Substitutions in a minibinder against UPF0235 protein A2994_01720

The starting design is an 83-residue helical minibinder that the model cannot place with confidence anywhere on its target, the bacterial UPF0235 protein A2994_01720. All structures and binding effects here are computed, so experiments might tell a different story.

Target sequence: MRFSVRVFPKSKKNAVEKTTEGFRVRVTAAPTDGRANAAVLKLLAAHLGVAKSKLRAVRGATSRDKVIELS

Starting binder sequence: SRREELMREMEAFLRKQLSGEARAKLSAAEIAQFRIVLKLAEQGNVEEIRRRLAEFVQQNPERSDASLNLAFMAYEIEDAEAQ

Each design is compared with the parent, the best design up to that point, and its substitutions carry forward only if it improves on that parent. Substitutions are always in the binder.

1. Q58W/D65Y puts aromatic rings in place of a glutamine in helix 4 and an aspartate in helix 5, neither of which has a reliable contact. The design is less likely to bind, by the model. Large rings can bury a good deal of surface, but these produce no settled pose.

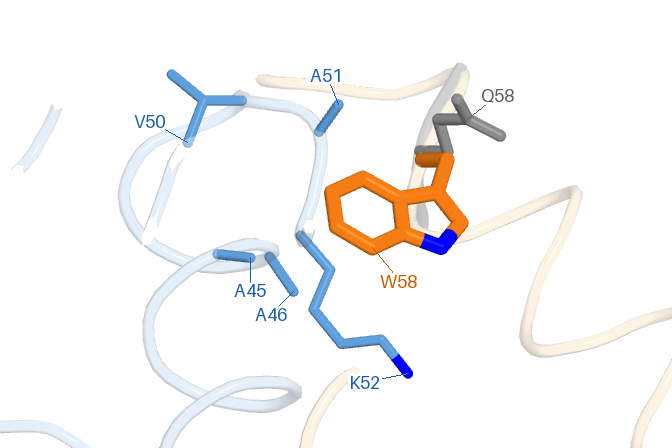
Q58W near target Ala45, Ala46, Val50, Ala51 and Lys52, with the old binder laid onto the new pose; close-ups show old side chains in gray, new ones in orange and target residues in blue. These views use one predicted model apiece and draw its polar contacts as dashes; the text follows the consensus of the predictions, so the two can differ.

2. F72L/D79R shrinks a hydrophobic side chain and reverses a charge, both in helix 5 and both without known partners. The modelled interaction gets weaker. Placement remains uncertain, so no contact can explain why.

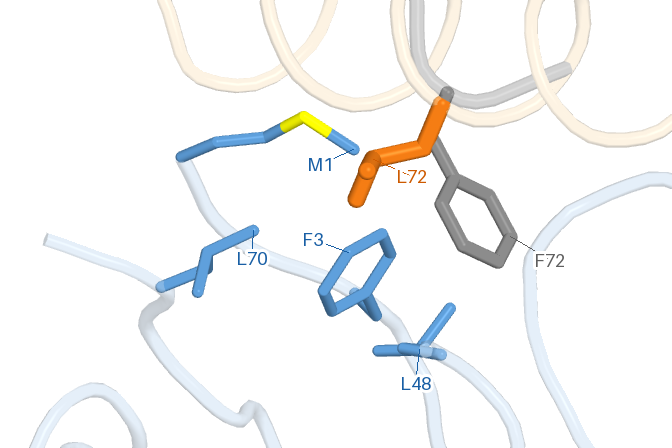
F72L near target Met1, Phe3, Leu48 and Leu70, with the old binder laid onto the new pose.

3. F72V/E76V installs valines one turn apart in helix 5, again where no contacts are established. The pair is predicted to diminish binding, and the pose stays unresolved. Valine's branched side chain suits helices poorly, which may contribute.

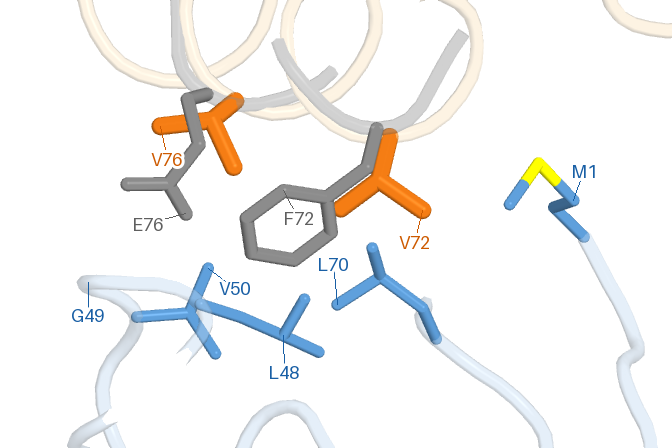
F72V/E76V near target Met1, Leu48, Gly49, Val50 and Leu70, with the old binder laid onto the new pose.

4. D65T/Y75I/E76I replaces two acids and a tyrosine along helix 5 of the still unplaced binder. By the model, binding becomes less likely. Making the helix more hydrophobic in this way yields no dependable pose, and the starting design remains the parent.

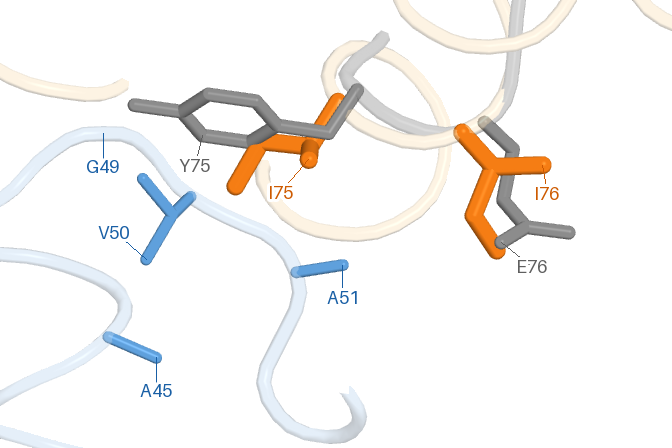
Y75I/E76I near target Ala45, Gly49, Val50 and Ala51, with the old binder laid onto the new pose.

5. A54I/L68D enlarges an alanine in helix 4 and turns a leucine in helix 5 into an acid, neither having a defined partner. The modelled interaction gets much stronger, and this design becomes the parent. The binder now sits confidently against a target helix and its neighboring loops. Its Ile54 rests on target Gly49, while Asp68 lies against target His47 and hydrogen-bonds to it. A carboxylate can pair with histidine as leucine cannot, which may fix the orientation, although either substitution could account for the gain.

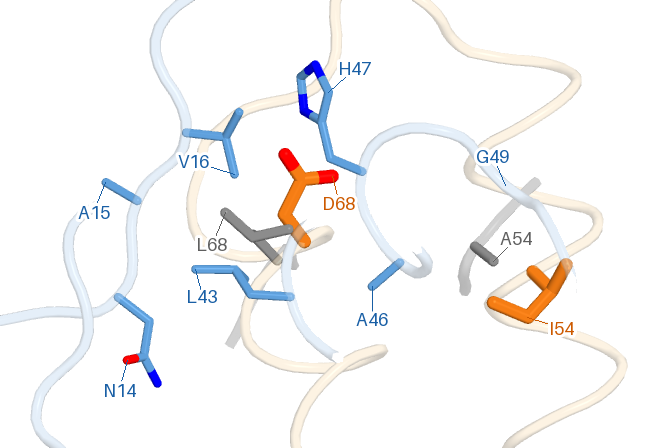
A54I/L68D with target Asn14, Ala15, Val16, Leu43, Ala46, His47 and Gly49.

6. I54R/R63H/Y75F alters three contacting residues. Binder Ile54 touches target Gly49, and Arg63, in a binder loop, hydrogen-bonds to the backbone of target His47. Binder Tyr75 lies across target Lys42, Ala45, Ala46 and Lys52 and hydrogen-bonds to the Val50 backbone. The design is far less likely to bind, by the model, and is dropped. No reliable pose survives. Giving up two backbone hydrogen bonds at once is a possible cause, but the three effects cannot be separated.

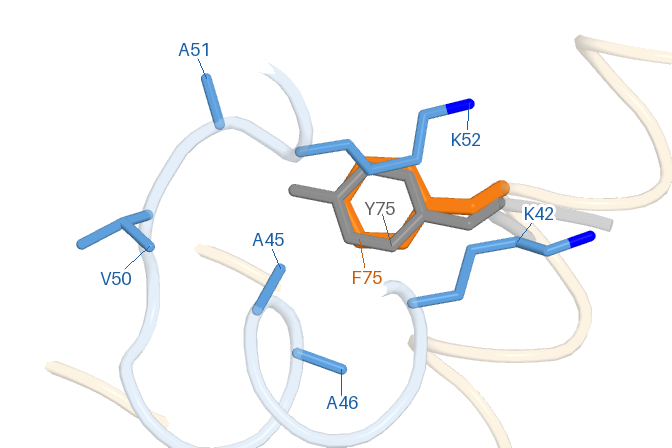
Y75F with target Lys42, Ala45, Ala46, Val50, Ala51 and Lys52, the variant laid onto the parent's pose.

7. D65E/D68S/F72W changes three residues of helix 5. Asp65 only grazes target Lys13, Ala15 and Val16, Asp68 bonds to target His47, and Phe72 nestles against target Asn14, Ala39, Lys42 and Leu43. These substitutions are predicted to diminish binding sharply, and the model can no longer place the binder. Serine may be too short to reach the histidine, and tryptophan may be too bulky for the phenylalanine's site.

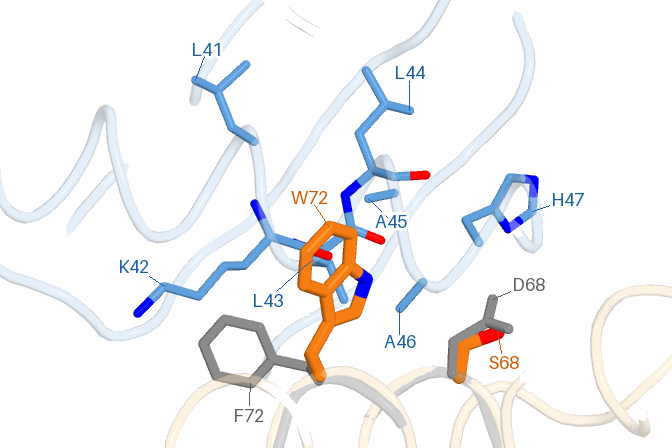
D68S/F72W with target residues Leu41 through His47, the variant laid onto the parent's pose.

8. R63H/N69Q/Y75F involves binder Arg63, bonded to the target His47 backbone, Asn69, which brushes target Asn14, and Tyr75, with its ring packing and its bond to target Val50. The modelled interaction gets stronger, making this the new parent. His63 both packs against and hydrogen-bonds to His47, and Gln69, one carbon longer than asparagine, now hydrogen-bonds to Asn14. Phe75 keeps the ring contacts but cannot bond to Val50, and binder Glu78 loses its salt bridge to target Lys52. The new contacts presumably outweigh those losses. R63H and Y75F were also in design 6, so their effect evidently depends on what accompanies them.

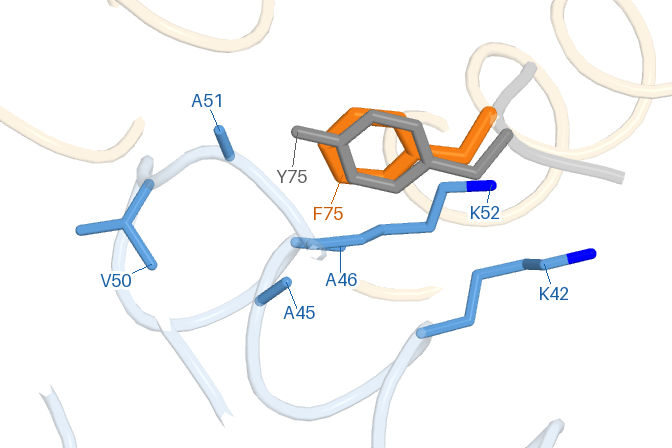
Y75F with target Lys42, Ala45, Ala46, Val50, Ala51 and Lys52.

9. F72Y/F75L changes two rings in helix 5: Phe72, against target Ala39, Lys42 and Leu43, and Phe75, against target Lys42, Ala45, Ala46 and Lys52. Predicted binding falls steeply, and the pose becomes uncertain. The added hydroxyl at 72 may lack room or a partner, while leucine at 75 probably covers less of the target than a flat ring does.

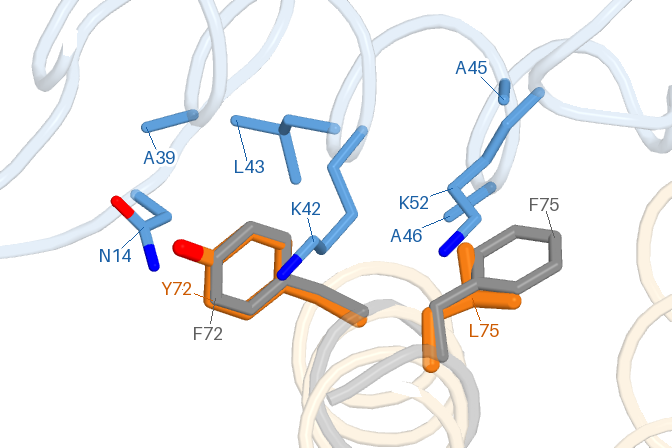
F72Y/F75L with target Asn14, Ala39, Lys42, Leu43, Ala45, Ala46 and Lys52.

10. I54R/F75Y replaces the isoleucine on target Gly49 and returns a hydroxyl to the ring lying over target Ala45 and Ala46. The pair is predicted to boost binding, and both substitutions carry forward. Arg54 still rests on Gly49. Tyr75 keeps the ring packing and regains the hydrogen bond to the target Val50 backbone, and the salt bridge between binder Glu78 and target Lys52 returns. These restored polar contacts are a plausible reason, though arginine's share is unknown.

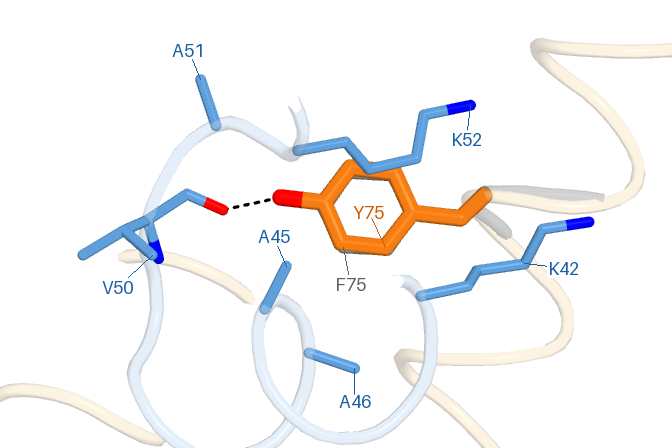
F75Y with target Lys42, Ala45, Ala46, Val50, Ala51 and Lys52.

11. Q58E/A71R/Y75F changes binder Gln58, which touches target Gly49 and hydrogen-bonds to its backbone, Ala71, which sits against target Ala46, and Tyr75, bonded to target Val50. The modelled interaction gets far weaker, with no trustworthy pose. Glutamate cannot donate a hydrogen bond as glutamine can, and arginine may not fit where two alanines meet. Phe75 was tolerated in design 8, so the missing hydroxyl may not be the whole explanation.

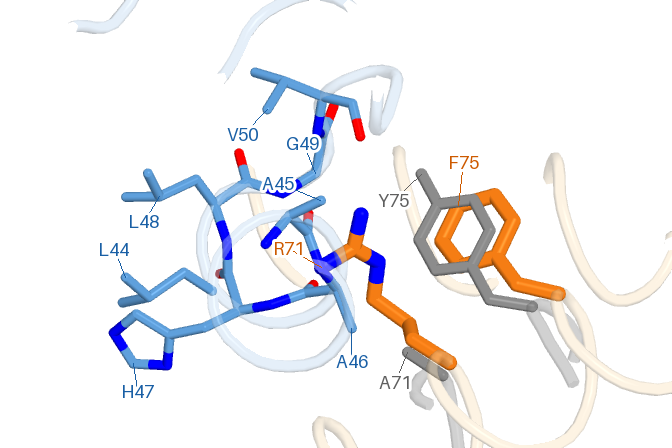
A71R/Y75F with target residues Leu44 through Val50, the variant laid onto the parent's pose.

12. D65N/F72Y neutralizes binder Asp65, which in this parent forms a salt bridge with target Lys13 and touches Ala15, and adds a hydroxyl to Phe72, on target Ala39, Lys42 and Leu43. The model finds this design much less likely to bind and cannot settle on a pose. Asparagine cannot supply the charge pair, and tyrosine may again sit badly on a largely nonpolar patch.

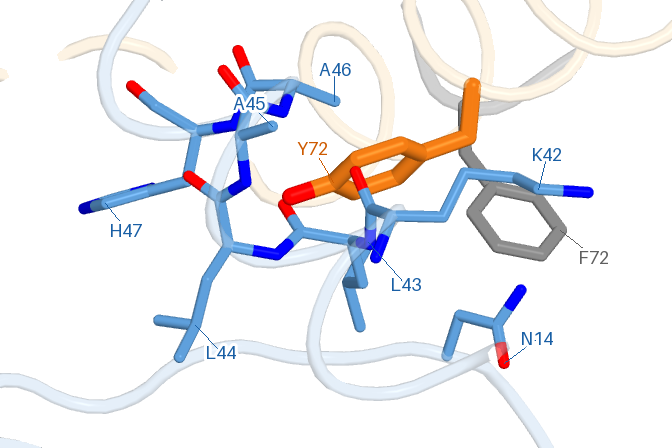
F72Y with target Asn14 and Lys42 through His47, the variant laid onto the parent's pose.

13. Q69M/A71K replaces binder Gln69, the hydrogen-bond partner of target Asn14, and Ala71, next to target Ala46. A large drop in predicted binding follows, and the binder's position is no longer defined. Methionine has no amide to offer the asparagine, and a long lysine could hold the two helices apart.

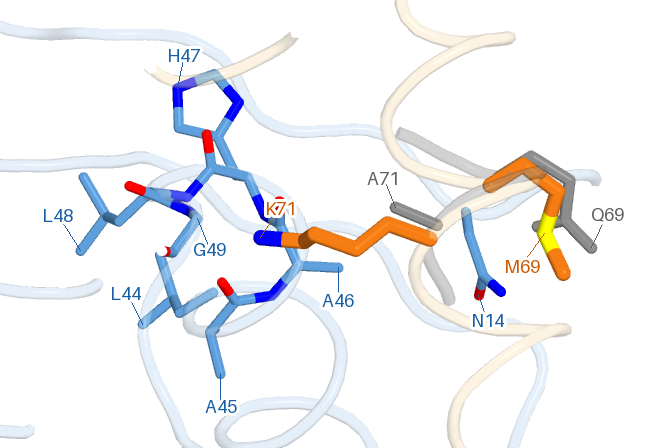
Q69M/A71K with target Asn14 and Leu44 through Gly49, the variant laid onto the parent's pose.

14. A71M/F72W/E78D enlarges the two binder residues that meet target Ala46 and the patch around Leu43, and shortens the acid paired with target Lys52. Binding is far less likely, by the model, and the pose is lost. The bulkier side chains may crowd the center of the interface, while aspartate may fall short of the lysine.

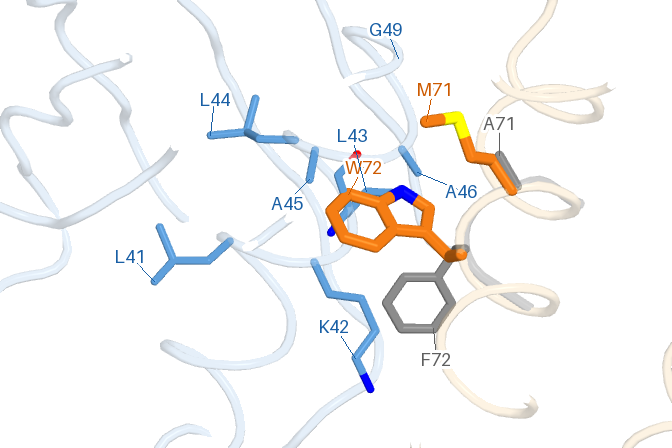
A71M/F72W with target Leu41 through Ala46 and Gly49, the variant laid onto the parent's pose.

15. R54A/F72Y trims the binder residue on target Gly49 back to alanine and modifies the ring on target Ala39, Lys42 and Leu43. The substitutions are predicted to diminish binding greatly, leaving no clear pose. Tyr72 has now accompanied a large loss with three different partners, which casts suspicion on it, although alanine may also be too short to reach Gly49.

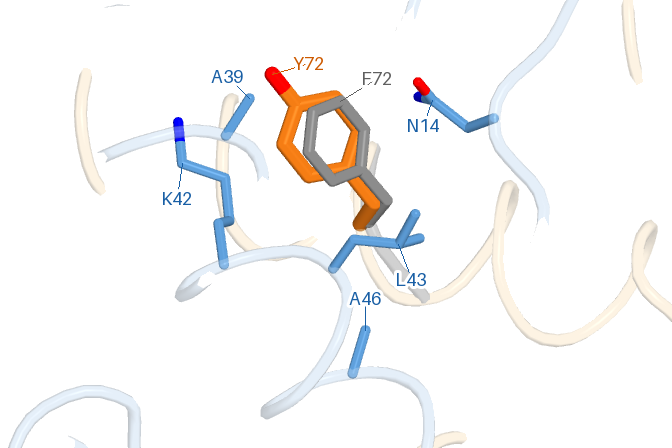
F72Y with target Asn14, Ala39, Lys42, Leu43 and Ala46, the variant laid onto the parent's pose.

16. D65K/A71V reverses the binder charge paired with target Lys13 and slightly enlarges the residue against target Ala46. The modelled interaction gets much weaker, so the parent is kept. Val71 still contacts Ala46, but Lys65 merely skims target Val16, and the salt bridge and Ala15 contact are gone. Repulsion between the two lysines is a likely contributor, and valine may add strain.

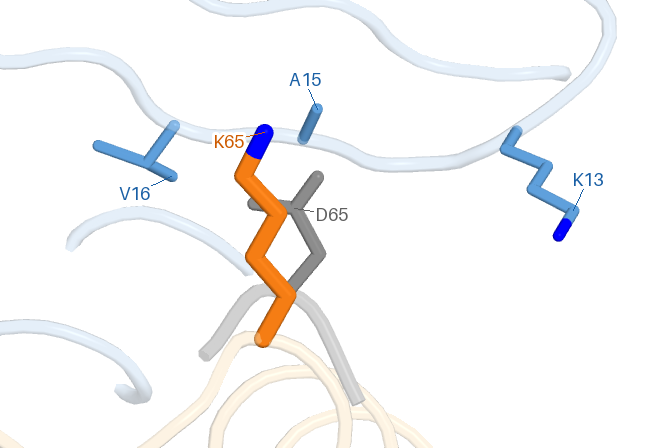
D65K with target Lys13, Ala15 and Val16.

Design 10 is the best overall. It differs from the start by A54R/R63H/L68D/N69Q, has a confidently predicted interface and is far more likely to bind, by the model.

Final binder sequence: SRREELMREMEAFLRKQLSGEARAKLSAAEIAQFRIVLKLAEQGNVEEIRRRLREFVQQNPEHSDASDQLAFMAYEIEDAEAQ

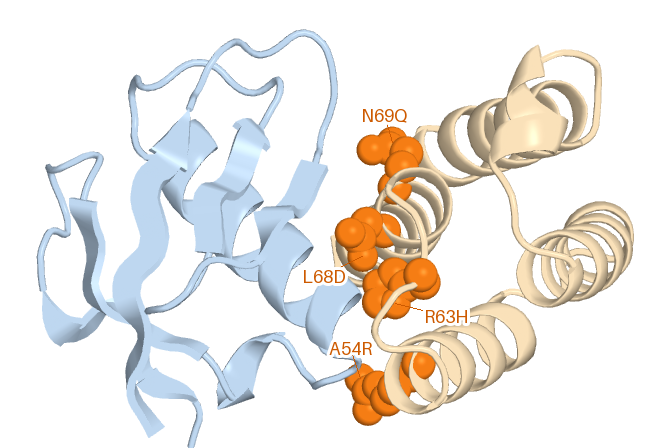
The final complex, with the target in pale blue, the binder in pale orange and side chains that differ from the start as orange spheres.

The predictions favor a binder that lays helix 5 along the target surface from Ala39 to Lys52. At the center, they prefer binder Phe72 on target Ala39, Lys42 and Leu43, a small Ala71 against Ala46, and an aromatic ring at 75, preferably a tyrosine that can bond to the Val50 backbone.

Around this core, they favor matched polar groups: binder Asp68 and His63 for target His47, Gln69 for Asn14, and Gln58 for the Gly49 backbone, with arginine or isoleucine at 54 also covering Gly49. The target's lysines call for acids, with binder Asp65 pairing with Lys13, Glu78 with Lys52, and Asp79 with Lys42 and Lys52, while Glu76 packs against Lys42.

The changes to avoid appear to be anything larger than alanine at 71, tyrosine or tryptophan at 72, leucine at 75, and loss of the acid at 65 or 68. Every substitution was made alongside others, so these preferences are inferred from combinations.